Mutational analysis of a minibinder against a CoA-binding domain protein

The target is a CoA-binding domain protein from Clostridia.

Target sequence: MDSKTIEAALGFKNWAVVGATPNKQKYGYMVFKKLKKKGYNVFAINPLYDEIENNKVYKTLLDLERKVDCVSMVIAPERGKIYIEQAAIVGAKYVWFQPGAESNELIELCKKNSIIPIYNACVLVALNHKNNF

Starting binder sequence: DEQRIRIIREFLAEMKRGPMSKGDQERLYERVIVRLRREFAGISEPEVELVVKVLRKIMVELDADFAANA

All structures here are computed, and every effect on binding is a prediction drawn from them, not a measurement.

(1) The first mutant changes the binder from K to R at position 57, in helix 3, and predicted affinity holds steady. Both side chains rest against target I82. Arginine gives up the salt bridge to target E85 but also escapes the like charge of target K81, and these effects may cancel. The starting design remains the baseline.

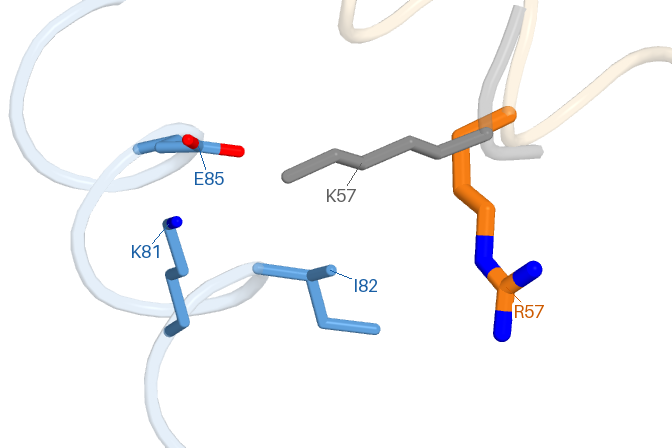
K to R at position 57, with the old side chain gray, the new one orange and target K81, I82 and E85 blue. Each close-up shows one of several predicted models, with close polar atoms joined by dashes; the text counts only contacts that most of the models share.

(2) With E to M at position 47, in helix 3, computed binding goes up sharply. Glutamate has no lasting partner on the target, whereas methionine lies against target I89. Covering this hydrophobic side chain probably outweighs the contact lost between binder V54 and target E85. The mutant becomes the baseline.

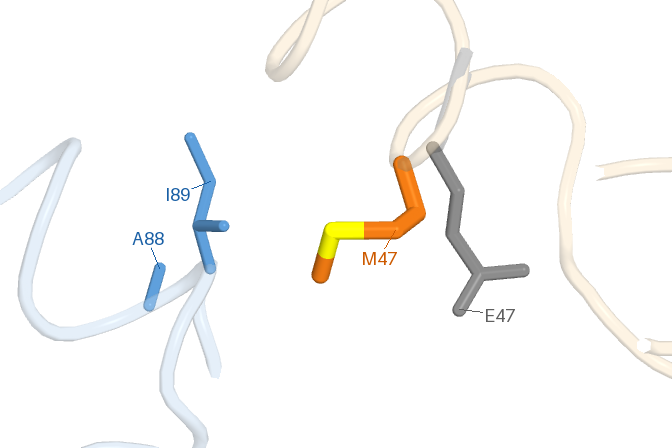
E to M at position 47, beside target A88 and I89.

(3) Combining R to H at position 9 with L to V at position 55 is expected to hurt. In helix 1, histidine keeps arginine's contact with target E65 and adds hydrogen bonds to that residue and the backbone of target D63. Position 55, in helix 3, engages the target in neither form. The contacts do not explain the decline, and neither mutation is kept.

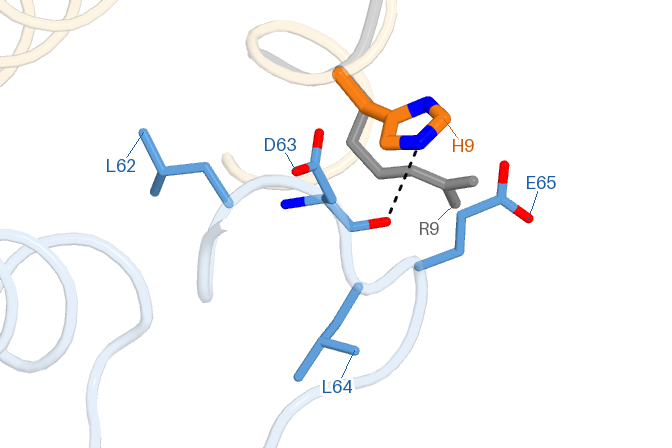
R to H at position 9, with target L62, D63, L64 and E65.

(4) Changing D to E at position 65, in the binder's helix 3, leaves computed binding about level. The longer side chain forms a salt bridge to target K59 that aspartate lacks, but such a pair may be worth little if exposed to water. The baseline stands.

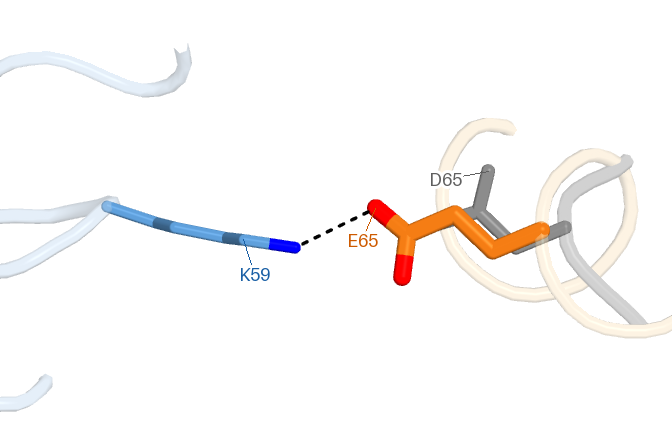
D to E at binder position 65, near target K59.

(5) E to R at position 2 and I to P at position 5, both in helix 1, together make little difference to predicted affinity. Position 2 loses a glancing contact with target K67, and position 5 no longer meets target K67 or V90. Shifts elsewhere, including a new contact between binder R9 and target D63, may compensate. Neither mutation is retained.

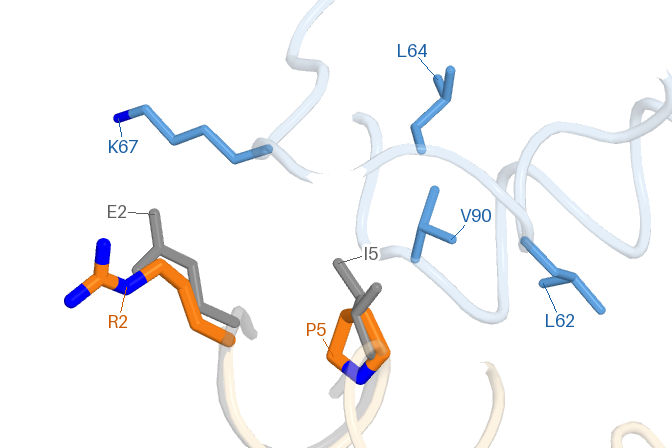
I to P at position 5 and E to R at position 2, with target K67 and V90.

(6) With L to I at position 50 and I to T at position 58, both in helix 3, the modelled interface deteriorates markedly. Position 50 still meets target E85 and I89, while threonine loses isoleucine's light contact with target T60 and L62. Branching near the backbone at 50 or polarity at 58 could be responsible, but the two cannot be separated. Both are dropped.

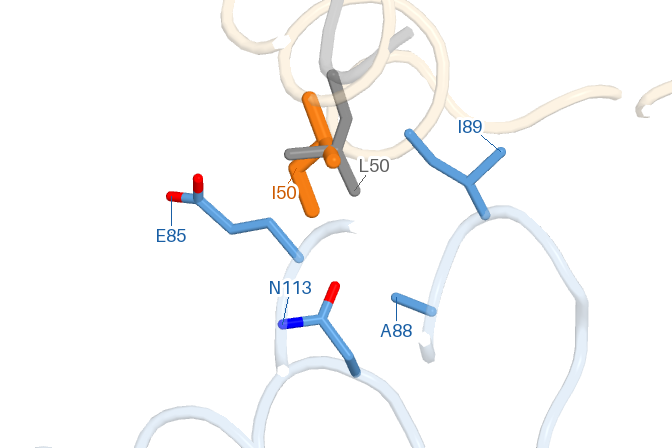
L to I at position 50, among target E85, A88, I89 and N113.

(7) A mutant carrying V to R at position 54, in helix 3, is far less likely to bind, by the model. Valine sits against target I82 and I89. The mutant cannot be placed reliably on the target, so its contacts are unknown, but a long, charged side chain plausibly fits this hydrophobic site poorly. Valine stays.

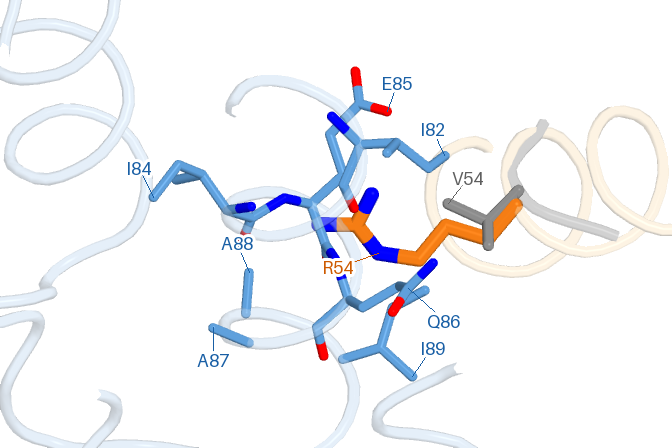
V to R at position 54, superimposed on the baseline pose, with target I82, E85, Q86 and I89.

(8) When I to R at position 5 accompanies I to V at position 8, both in helix 1, predicted affinity rises. Arginine preserves the contacts with target K67 and V90, adds target R66 and hydrogen bonds to the backbone of target L64. Valine settles against target L62 and I89, which isoleucine only grazes. Binder D1 also reaches target G91, and binder R4 and R9 bond to the target backbone at A88 and D63, respectively. The whole helix may seat better, although neither mutation can be credited alone. Both enter the baseline.

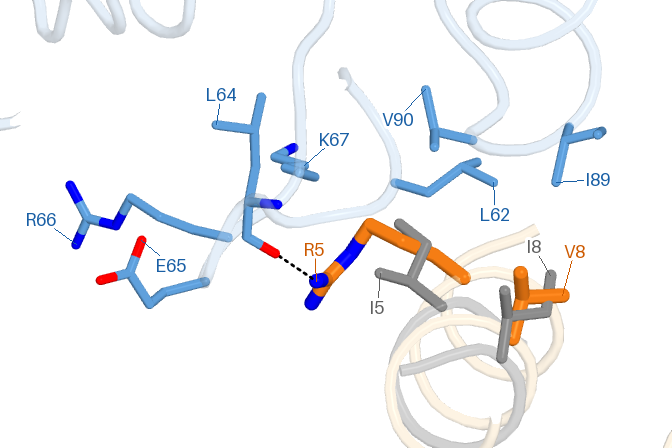
I to R at position 5 and I to V at position 8, with target L62, L64, R66, K67, I89 and V90.

(9) On this baseline, D to E at position 65 again leaves predicted affinity essentially unchanged. The salt bridge to target K59 reappears, supporting the inference that it contributes little. The binder keeps aspartate.

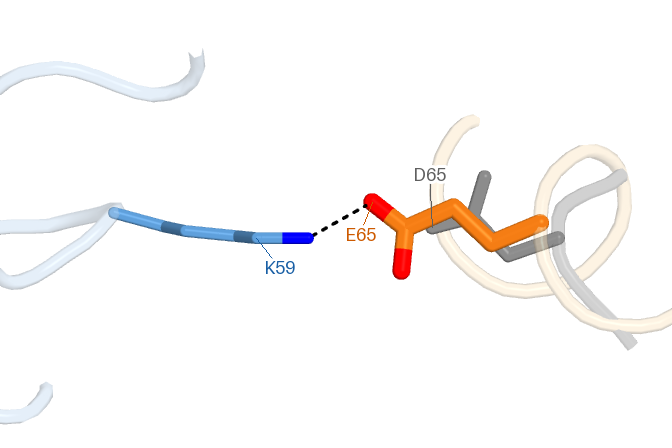
D to E at binder position 65, shown with target K59.

(10) After R to W at position 5, computed binding goes down steeply. Tryptophan spreads over target L64 through K67 and V90, but the hydrogen bond to the L64 backbone disappears. Binder R4 and R9 lose their bonds to target A88 and D63, and binder V8 leaves target I89. The bulky ring probably unseats helix 1, and R5 is retained.

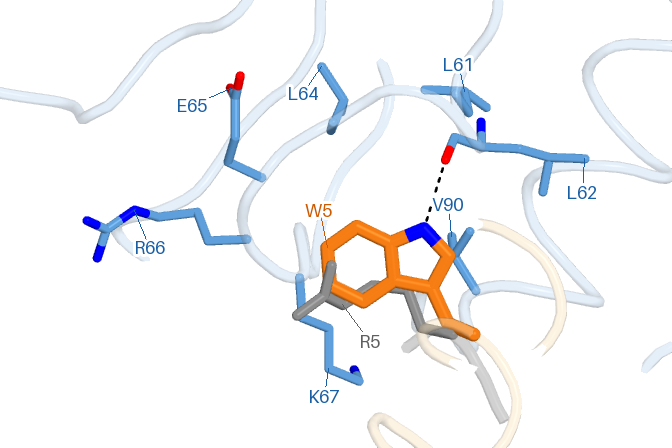
R to W at position 5, with target L64, E65, R66, K67 and V90.

(11) F to V at position 40, in a binder loop, is expected to help. Neither residue makes a persistent contact with the target, so the interface offers no explanation, although an effect on the binder's own fold is conceivable. V40 joins the baseline.

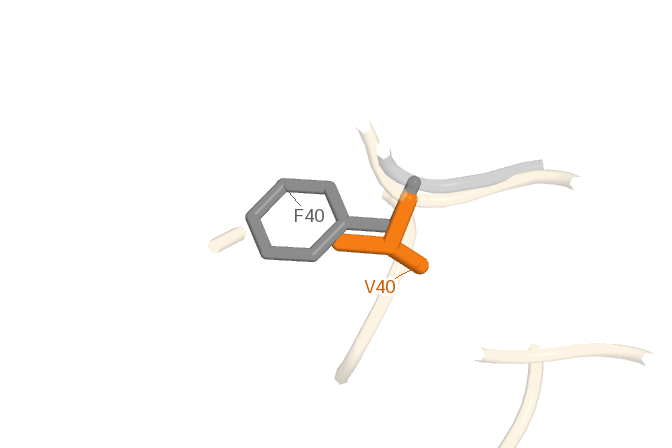
F to V at position 40, with no target residue near enough to draw.

(12) With L to Y at position 50, predicted affinity falls substantially. Tyrosine still touches target E85 and gains a hydrogen bond to target N113, but it loses leucine's contact with target I89. The polar bond appears to be a poor exchange for that hydrophobic packing. Leucine is kept.

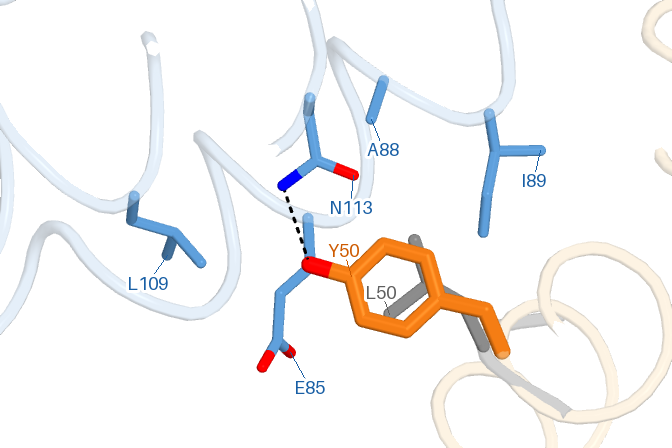
L to Y at position 50, with target E85, I89, L109 and N113.

(13) The mutation R to Y at position 4, in helix 1, makes the design much less likely to bind, by the model. Arginine hydrogen bonds to the target backbone at A88 and I89, whereas tyrosine lies against I89 and keeps only that bond. Binder D1, R5 and V8 also lose interactions with target G91, L64 and I89, respectively, suggesting that R4 helps position its neighbours. The baseline is unchanged.

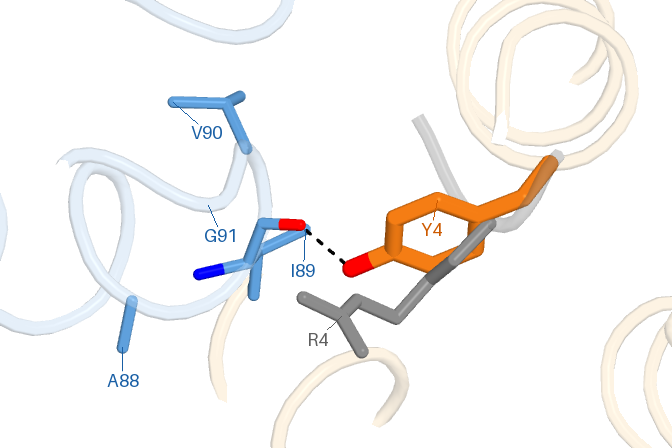
R to Y at position 4, beside target A88, I89, V90 and G91.

(14) Pairing K to R at position 16 with E to D at position 39 has no appreciable effect on computed binding. In helix 1, arginine maintains lysine's salt bridge to target D63 and adds contact with target K59. Position 39, in helix 2, has no stable target partner either way. Conserved charges may explain the tolerance, and neither mutation is carried forward.

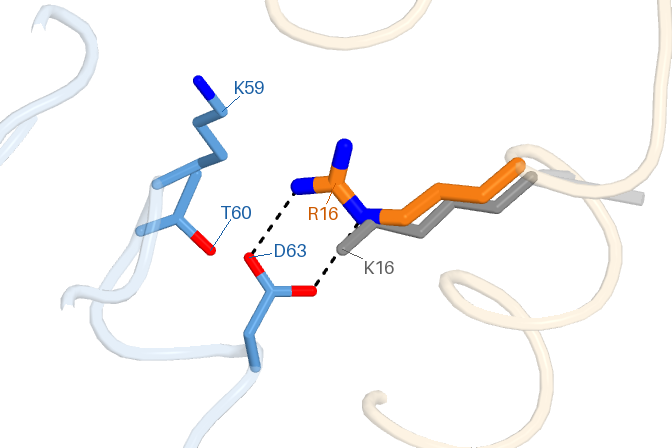
K to R at position 16, with target K59, T60 and D63.

(15) With G to A at position 23, in helix 2, the modelled interface neither improves nor deteriorates. Alanine generally suits a helix better than glycine, but neither engages the target here. Glycine remains.

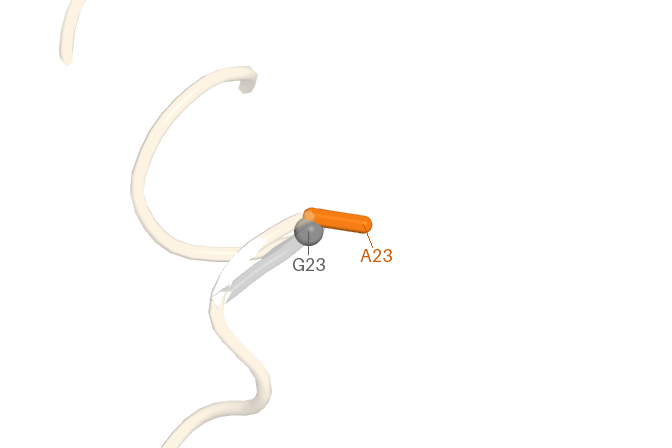
G to A at position 23, with no target residue close enough to show.

(16) For L to A at position 12, in helix 1, predicted affinity stays about the same. Leucine packs against target L62 and D63, which alanine only brushes. Binder I58 now rests on L62 and may make up the difference. The baseline keeps leucine.

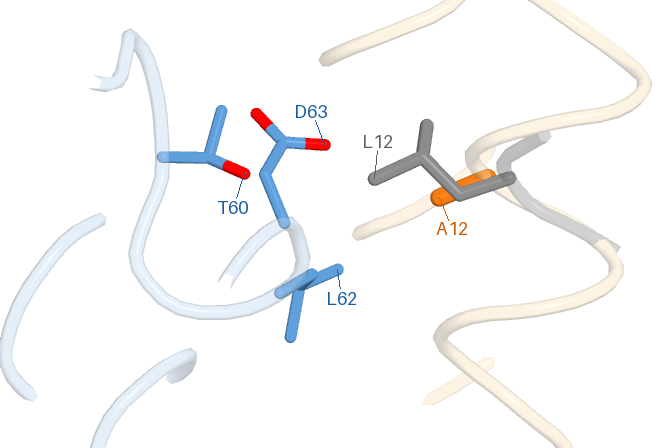
L to A at position 12, with target T60, L62 and D63.

The best design overall is mutant 11, whose predicted affinity is far above that of the starting binder and whose interface is modelled with confidence. It carries I to R at position 5, I to V at position 8, F to V at position 40 and E to M at position 47.

Final binder sequence: DEQRRRIVREFLAEMKRGPMSKGDQERLYERVIVRLRREVAGISEPMVELVVKVLRKIMVELDADFAANA

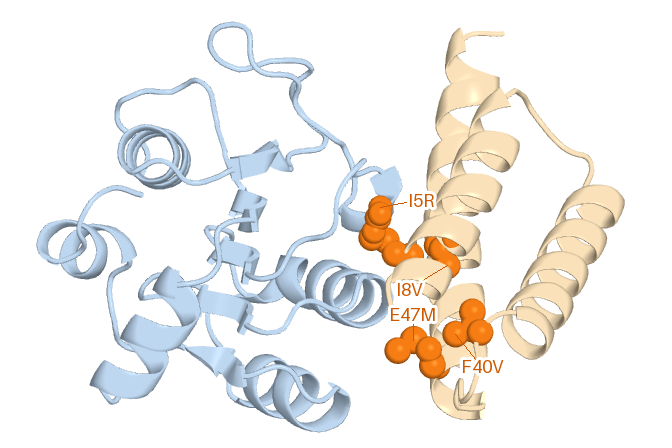
The final complex, with the target pale blue, the binder pale orange and side chains that differ from the start as orange spheres.

The predictions favor a binder that surrounds target I89 with nonpolar, nonaromatic side chains: V8 from helix 1, and M47, L50, V51 and V54 from helix 3. Methionine at 47 gives the clearest gain attributable to one mutation. They also favor arginines at binder positions 4, 5 and 9, which hydrogen bond to the target backbone at A88 and I89, at L64, and at D63 and L64, respectively. Away from the interface, valine is preferred to phenylalanine at 40, for reasons that remain unclear.

Binder K16 pairs with target D63, and binder K53 and K57 with target E85, but the mutants that add or remove a salt bridge barely alter computed binding. The substitutions to avoid, by the model, are arginine at binder position 54, tyrosine at 4 or 50, and tryptophan at 5, as well as the combinations H9 with V55 and I50 with T58. Extra contacts alone are not expected to help if they cost the hydrophobic cover of target I89 or the hydrogen bonds to the target backbone.